# Nanobody substitutions against a heptose bisphosphate phosphatase

Target, D,D-heptose 1,7-bisphosphate phosphatase from Desulfobacterales: MDSDTEKLIKENENSPVIFLDRDGVINQDSPEYIKNRSEFHFIPGSIEAIRLLTQNSFTCIVISNQSMVNRKISTLKDLMEIHSYMLSELNSQGGHIHDIFYCPHKPDENCMCRKPKPAMIEAAASKYSIDISQSIMIGDSLKDIQCAHNAGCHAILVRTGNGKKTESLLSENGLKTSFVADCLLDAAKWVVKN

Starting nanobody: EVQLVESGGGLVQPGGSLRLSCAASGRTNGYLKNGWFRQAPGKGRELVASIGRFFGKTYYPDSVEGRFTISRDNAKRMVYLQMNSLRAEDTAVYYCAALYKDPSGEYELYWGQGTQVTVSS

The two are predicted to dock like this:
């Protein structure tokens, strides 16, 4: 890597990252939780979206609350099987998730990591030297948009999952997004274009 | 392949202004950022401005901060360098550069041919 390349990379060392919620963004959500691999179904266009982001040199990192683990509705082993399946299917189609950060805690456990707290984004940024101010969190819930705000990154809301309800709540909660997308593929197209 | 073509260089008096342009063509996927470099005779090549693709974060070294402004028009695939309050020490060949990254993570830097800027009375 030559000196001139290093000068530009050094000035942009914290390359833009796309933080992704899982449920309601990548896969179909459920009020009864996604408990195992057989319940995990990609939202149409999500695989194409992540492939598109990957092909355009964005780094994708999943940031998700997975309280089903500590609620004992499912196990950590089941969650890891869901992750492995998701990553395998994405990779076979040219998409790449660089890392997955999840919070297994229930809301009443008062943990340090559950969204809307920014800790998982901050941990990813520490681990990978990410410039949070040049990053986007894509989510479908108020917790996701608030998490982005708390971390100091930009937000995109998708209308899949809980997103239509979340959209109606943004103004009264003093929250803004850079874009509101119909789905992850629509969000990815906006990101690549802009 | 990416092609970059600079324009706008020339002779200007101290205290004057010039606007450099850089037109990009070819490959679009993997684009990360643009930079303007300059090289004066007998000196190494120096980065004088950069602009990131995403949200347009800019950088300037102290030697040009407040005098030079980089900007971008994505629709036209144009990058500009507005140079104000020019000094004799700004005399150099100015190069447009574009940084790309392929899906395997390898960086690739493309250059224009350069445009001469001469600041003298």
């Amino acid at each position: 890597m030559d000196s001139d390349t290093e000068k530009l990379i050094k000035e942009n060392e914290n390359s833009p990252v796309i933080f992704l919620d899982r449920d309601g963004v990548i896969n179909q959500d459920s009020p009864e939780y996604i408990k195992n691999r057989s319940e995990f179904h990609f939202i149409p266009g999500s695989i194409e979206a992540i492939r598109l982001l990957t092909q355009n040199s964005f780094t994708c990192i999943v940031i998700s609350n997975q309280s089903m683990v500590n609620r004992k509705i499912s196990t950590l082993k089941d969650l890891m099987e869901i992750h492995s399946y998701m990553l395998s299917e994405l990779n076979s189609q040219g998409g790449h998730i660089h890392d997955i950060f999840y919070c297994p805690h229930k809301p009443d456990e008062n943990c340090m990591c559950r969204k809307p707290k920014p800790a998982m984004i901050e941990a990813a940024a520490s681990k990978y030297s990410i410039d949070i101010s040049q990053s986007i969190m894509i989510g479908d819930s108020l917790k996701d948009i608030q998490c982005a705000h708390n971390a100091g990154c930009h937000a995109i809301l998708v209308r899949t999952g809980n997103g239509k309800k979340t959209e109606s709540l943004l103004s009264e909660n003093g929250l803004k997004t850079s874009f509101v997308a119909d789905c992850l593929l629509d969000a990815a197209k906006w990101v690549v274009k802009n | 392949e990416v092609q970059l073509v600079e324009s706008g260089g020339g002779l200007v008096q101290p205290g004057g202004s010039l606007r450099l342009s850089c037109a990009a063509s070819g490959r679009t996927n993997g684009y990360l950022k643009n930079g303007w470099f300059r090289q004066a005779p007998g000196k190494g090549r120096e980065l004088v401005a950069s602009i990131g693709r995403f949200f347009g974060k800019t950088y300037y070294p102290d030697s040009v901060e407040g005098r030079f402004t980089i900007s971008r028009d994505n629709a036209k695939r144009m990058v500009y360098l507005q140079m104000n309050s020019l000094r004799a020490e700004d005399t150099a060949v100015y190069y447009c550069a574009a940084l790309y990254k392929d899906p395997s993570g390898e960086y690739e830097l493309y250059w224009g041919q350069g445009t001469q800027v001469t600041v003298s009375s």

The site spans the target's N-terminal helix, the loop after it, and a largely hydrophobic patch around Pro16, Phe58, Ile136 and His154, near the C-terminus. The nanobody's framework, CDR1 and CDR3 meet the helix, while CDR2 covers the patch.

All structures and binding outcomes here come from prediction, not experiment. Numbering is sequential along each chain and follows no antibody scheme. Each step is compared with the parent sequence, the best design up to that point.

## 1. Phe54Leu and Tyr107Ile

Phe54 in CDR2 packs against target Pro16, Ile136, Val191 and Asn194, and Tyr107 in CDR3 against target Ile9. The variant is a better predicted binder and becomes the parent sequence.

Leu54 lies on target Phe58 and Ile136, while Ile107 keeps the Ile9 contact. The binder's framework shifts its grip on the helix, losing the salt bridge from Arg45 to target Asp4. Smaller aliphatic side chains may fit these hydrophobic surfaces more easily, though either substitution could be responsible.

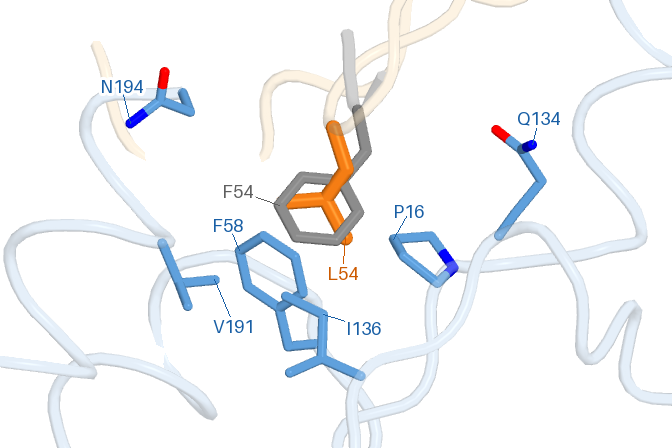
Phe54Leu near target Pro16, Phe58 and Ile136, with the old side chain gray, the new one orange and target residues blue. In every panel, a dashed line is a polar contact in that particular model; the text follows the consensus of the predictions, so the two can differ.

## 2. Leu32Thr, Lys33Tyr and Leu99Asn

In CDR1, Leu32 touches target Asn12, while Lys33 contacts Leu8 and Asn12 and forms a salt bridge with Glu11. Leu99 in CDR3 rests on target Ile9 and Asn12. Predicted affinity decreases sharply.

No reliable pose emerges. Polar replacements for two leucines, or a bulky ring at 33, could disturb packing along the helix.

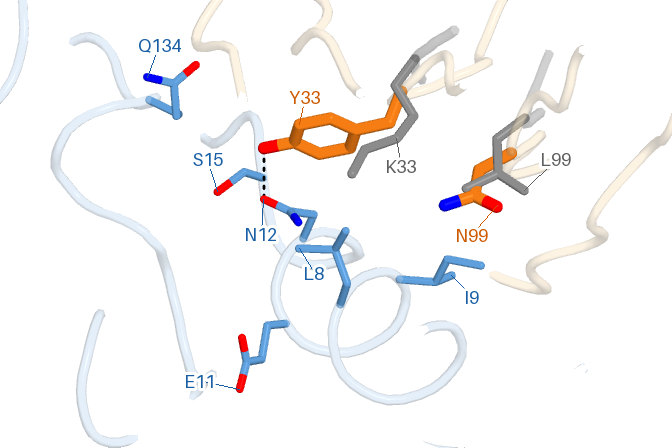
Lys33Tyr and Leu99Asn with target Leu8, Ile9, Glu11 and Asn12.

## 3. Phe55Tyr and Leu109Met

Phe55 in CDR2 sits against target Gln134, Ile136 and His154; Leu109 in CDR3 only grazes target Thr5 and Leu8. The pair is expected to hurt considerably.

The binder cannot be placed with confidence. Given the peripheral role of Leu109, the likelier cause is that position 55 needs phenylalanine's exact shape, with no room for a hydroxyl.

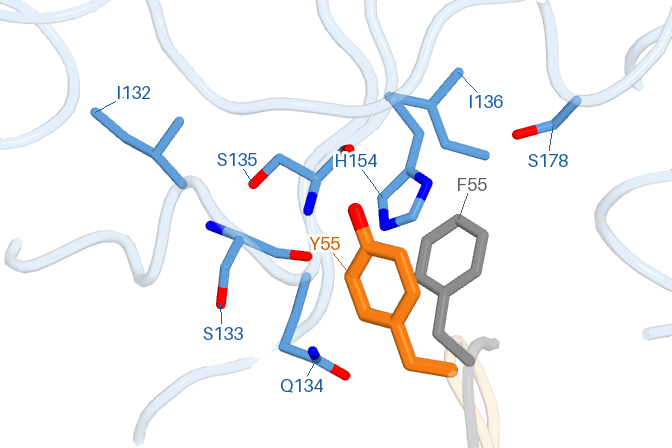
Phe55Tyr laid onto the parent pose, beside target Gln134, Ile136 and His154.

## 4. Leu32Trp, Gly35Ala and Arg53Gly

Leu32 contacts target Asn12, and Gly35 in CDR1 just reaches Leu8. Arg53 in CDR2 lies on target Phe58 and hydrogen-bonds to the backbone of Asn56 and Val192. The variant scores below the parent sequence.

Ala35 packs on target Leu8, but Trp32 finds no stable partner and Gly53 only brushes Gln134. Losing the arginine's hydrogen bonds probably outweighs the new ones from binder 54 and 55 to target Gln134.

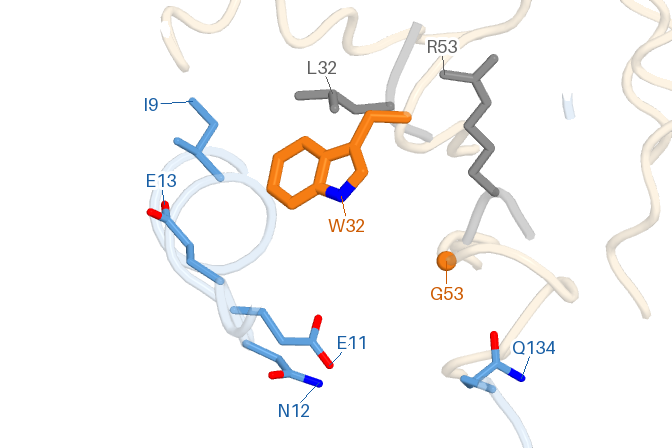
Arg53Gly and Leu32Trp, with the parent binder laid onto the new pose, near target Asn12 and Gln134.

## 5. Gly35Tyr, Phe55Ile and Leu109Trp

Gly35 and Leu109 sit at the margin of target Leu8, and Phe55 covers target Gln134, Ile136 and His154. These substitutions are predicted to destabilize the complex severely.

The pose is too uncertain to interpret. Two large rings may crowd the helix, and branched isoleucine may not reproduce the flat face of Phe55.

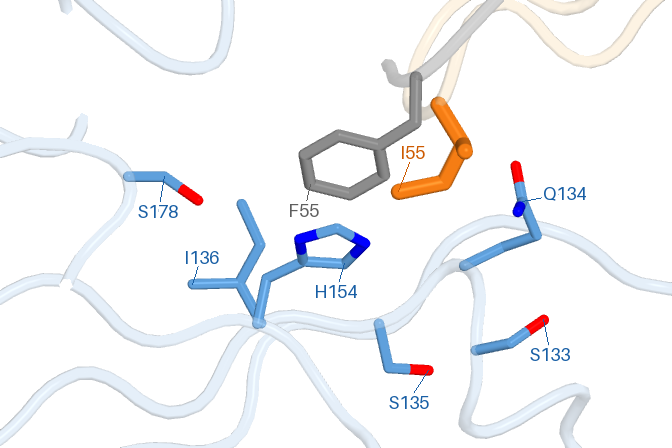
Phe55Ile superimposed on the parent pose, with target Gln134, Ile136 and His154.

## 6. Leu54His and Leu99Ile

Leu54 contacts target Phe58 and Ile136, while Leu99 contacts Ile9 and Asn12. The result is a poorer predicted binder.

His54 meets target Pro16, Phe58 and Val191 and hydrogen-bonds to the Asn194 backbone, as binder Asn74 loses its own bond there. Ile99 rests on target Leu8 and Ile9. A polar ring may suit the hydrophobic patch less well, but the contacts do not settle the cause.

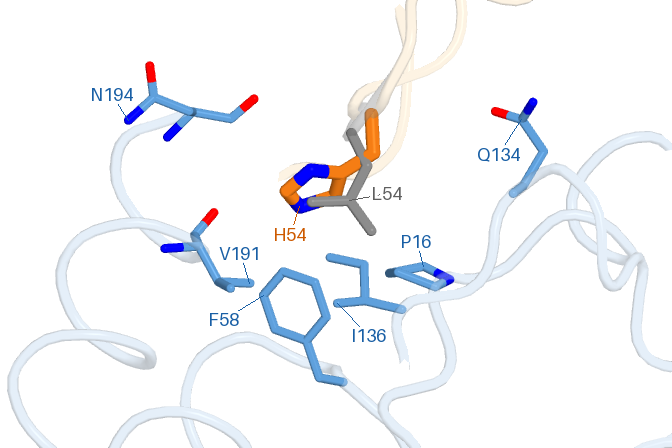
Leu54His among target Pro16, Phe58, Val191 and Asn194.

## 7. Asn29Ser and Lys57His

Asn29 in CDR1 skims target Gln55 and Asn56. Lys57 in CDR2 forms a salt bridge with target Asp131 and lies along Gln134. Predicted affinity decreases.

Ser29 remains marginal. His57 keeps the Gln134 contact but loses the salt bridge, a plausible cost of a shorter, mostly neutral side chain.

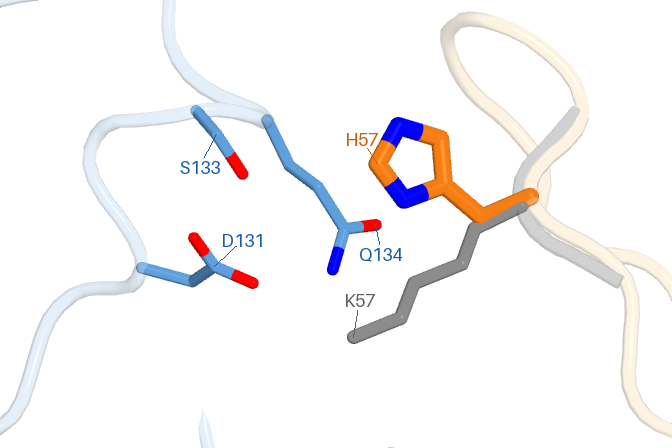
Lys57His beside target Asp131 and Gln134.

## 8. Asn29Glu and Arg53Thr

Asn29 has little contact with the target, whereas Arg53 engages target Phe58 and the backbone of Asn56 and Val192. The variant scores far below the parent sequence.

No dependable pose is found. Threonine lacks arginine's reach to those backbone groups, which may explain the loss, although the added negative charge could contribute.

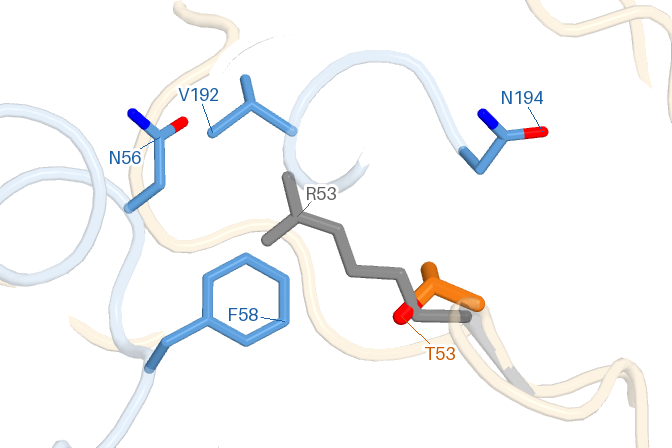
Arg53Thr placed on the parent pose, with target Asn56, Phe58 and Val192.

## 9. Ser50Trp and Ile107Met

Ser50 in CDR2 lightly touches target Leu8 and Glu11, and Ile107 rests on Ile9. This step is expected to hurt.

The binder shifts: Met107 moves to target Lys10 and Glu13, and binder Phe37 leaves Asp4. Trp50 makes no lasting contact, so its bulk may displace the helix without offering anything in return.

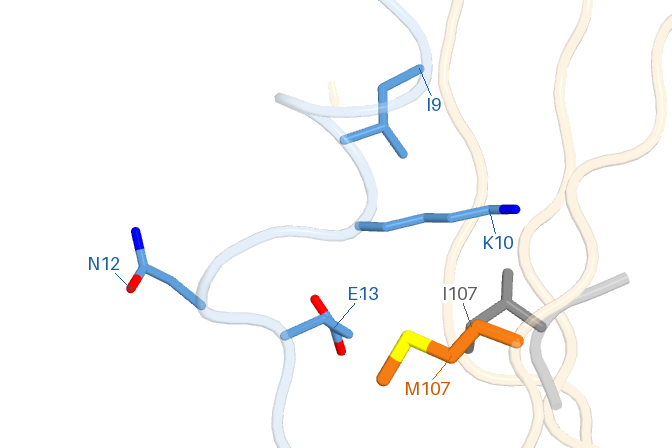
Ile107Met near target Ile9, Lys10 and Glu13.

## 10. Lys33Ala, Leu54Val and Tyr59Lys

Lys33 engages target Leu8, Glu11 and Asn12, and Leu54 lies on Phe58 and Ile136. Tyr59 in CDR2 makes only glancing contact with target Lys7 and Glu11. Predicted affinity increases greatly, and all three substitutions enter the parent sequence.

Ala33 touches target Asn12, and Lys59 takes over the Glu11 salt bridge. Val54 packs on target Pro16, Phe58 and Asn194, making a backbone-to-backbone hydrogen bond with the last. Binder Arg53 trades its bond to target Val192 for bonds to the Ser15 and Ser57 backbone. Shorter side chains at 33 and 54 may let the binder sit closer, but no substitution can be credited alone.

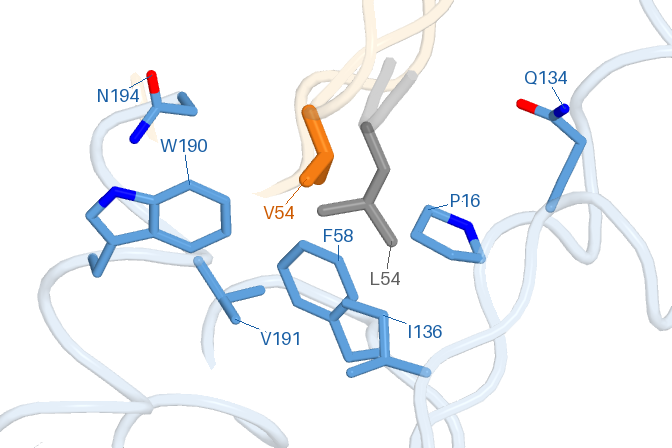
Leu54Val with target Pro16, Phe58, Ile136 and Asn194.

## 11. Gly30Arg and Lys59Leu

Gly30 in CDR1 grazes target Gln55, Asn56 and Ser57, while Lys59 pairs with Glu11. The variant scores above the parent sequence and replaces it.

Arg30 packs on target Asn56 and hydrogen-bonds to it through its own backbone. Leu59 still touches target Glu11, which now forms a salt bridge with binder Lys57. The gain may reflect added loop contact while Glu11 retains a charged partner.

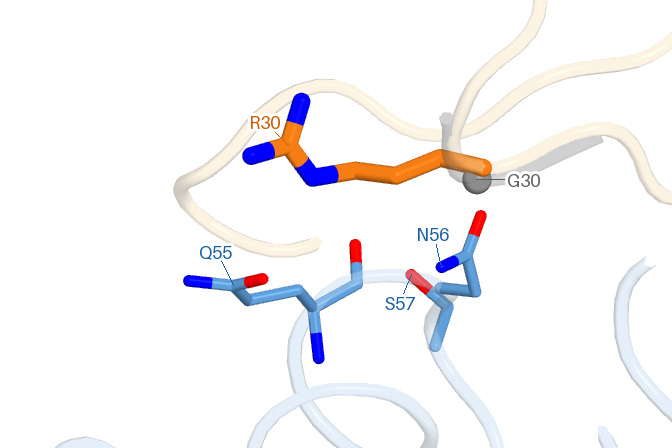
Gly30Arg beside target Gln55, Asn56 and Ser57.

## 12. Phe55Leu and Ile107Val

Phe55 now spans target Gln134, Ile136, His154 and Trp190, and Ile107 contacts Ile9. The variant is a much poorer predicted binder.

Leu55 retains only target His154 and Trp190, while Val107 keeps Ile9 and adds Glu13. Binder Arg30 also loses target Asn56. Once more, the size and shape of phenylalanine appear hard to replace.

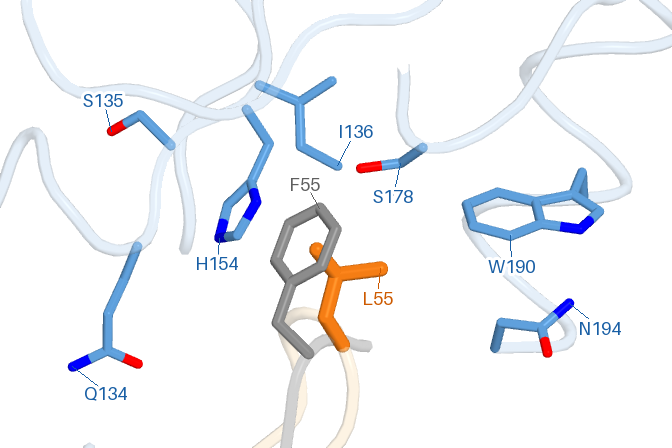
Phe55Leu among target Gln134, Ile136, His154 and Trp190.

## 13. Arg53Ser and Val54Phe

Arg53 bonds to the backbone of target Ser15, Asn56 and Ser57. Both it and Val54 pack on target Pro16 and Phe58, and Val54 also bonds to Asn194. The substitutions are predicted to destabilize the complex strongly.

Ser53 has no consistent contact. Phe54 spreads over more of the patch but loses the backbone bond. Binder Arg30 moves toward the vacated target Ser15, Ser57 and Phe58, apparently without making up for Arg53.

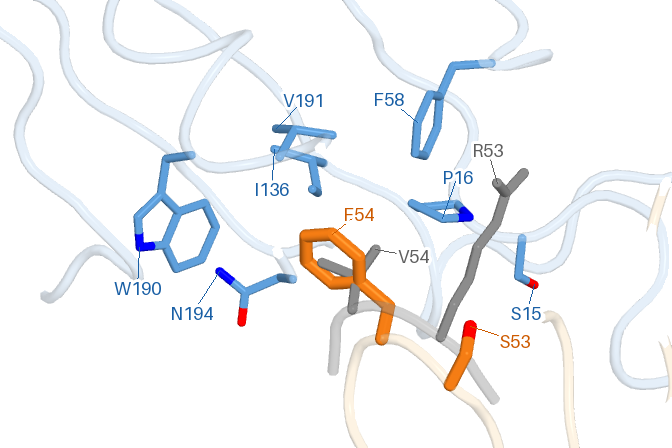
Val54Phe and Arg53Ser with target Ser15, Pro16, Phe58 and Asn194.

## 14. Leu32Ala, Asn34Asp and Lys101Phe

In CDR1, Leu32 brushes target Asn12 and Glu13, and Asn34 brushes Leu8. Lys101 in CDR3 lies on target Glu13 and bonds to its backbone. Predicted affinity decreases steeply.

Ala32 and Asp34 stay peripheral. Phe101 contacts target Glu13, Asn14 and Ser57 without the hydrogen bond, and binder Arg30 and Arg53 lose their bonds to Asn56 and Ser15, respectively. Removing a positive charge and adding a negative one probably suits this acidic stretch poorly.

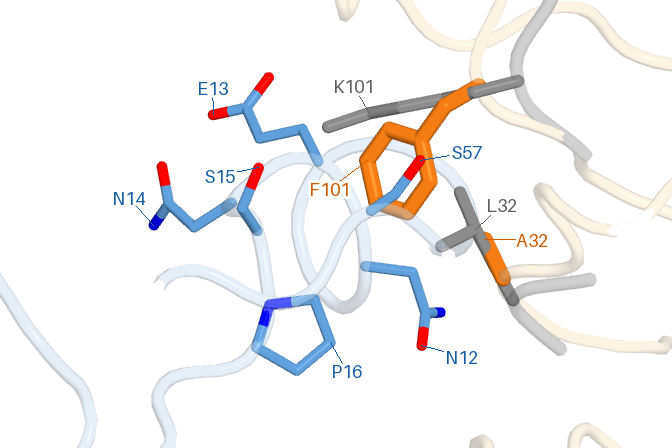
Lys101Phe and Leu32Ala near target Asn12, Glu13, Asn14 and Ser57.

## 15. Leu32Tyr and Gly35Arg

Leu32 sits at the edge of target Asn12 and Glu13, and Gly35 at the edge of Leu8. The pair is expected to hurt substantially.

Tyr32 packs along the target loop, hydrogen-bonding to Glu13, and Arg35 forms a salt bridge with the same residue. However, the pose shifts, pulling binder Arg30 off target Asn56 and Ala33 off Asn12. The added bulk seems to win new contacts at the expense of the overall fit.

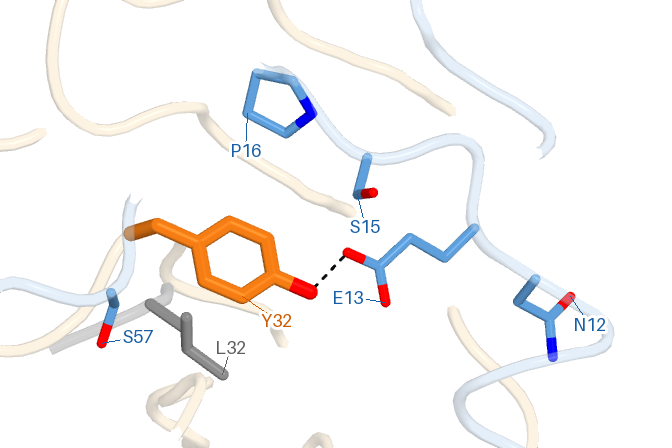
Leu32Tyr with target Glu13, Ser15, Pro16 and Ser57.

## What the predictions favor

The best design comes from step 11 and carries Gly30Arg, Lys33Ala, Phe54Val, Tyr59Leu and Tyr107Ile. It is a far better predicted binder than the start, with a confidently modelled interface.

Final sequence: EVQLVESGGGLVQPGGSLRLSCAASGRTNRYLANGWFRQAPGKGRELVASIGRVFGKTLYPDSVEGRFTISRDNAKRMVYLQMNSLRAEDTAVYYCAALYKDPSGEIELYWGQGTQVTVSS

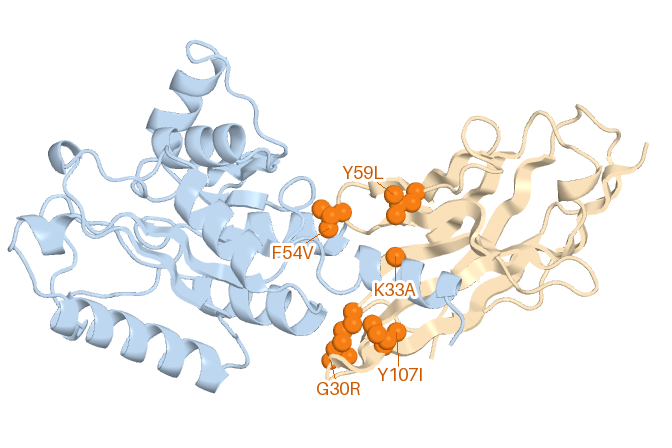
The final complex, with the target pale blue, the binder pale orange and side chains that differ from the start as orange spheres.

Because substitutions were made in groups, preferences at single positions are inferences. The predictions favor a CDR2 with arginine at 53 to reach the target's loop backbone, compact valine at 54 against Pro16 and Phe58, and phenylalanine at 55 over Ile136, His154 and Trp190. Lysine at 57 serves target Glu11 and Asp131. Every variant that replaces Arg53, Phe55 or Lys57 scores lower.

Along the target helix, the predictions favor hydrophobic packing from binder Phe37, Leu47, Leu99 and Ile107, with small Ala33 against Asn12 and Leu59 against Glu11. At the edges, binder Arg30 meets target Asn56 and Lys101 meets Glu13. They disfavor bulky additions at binder positions 32, 35 and 50, acidic residues at 29 and 34, and extra contacts gained by displacing the pose.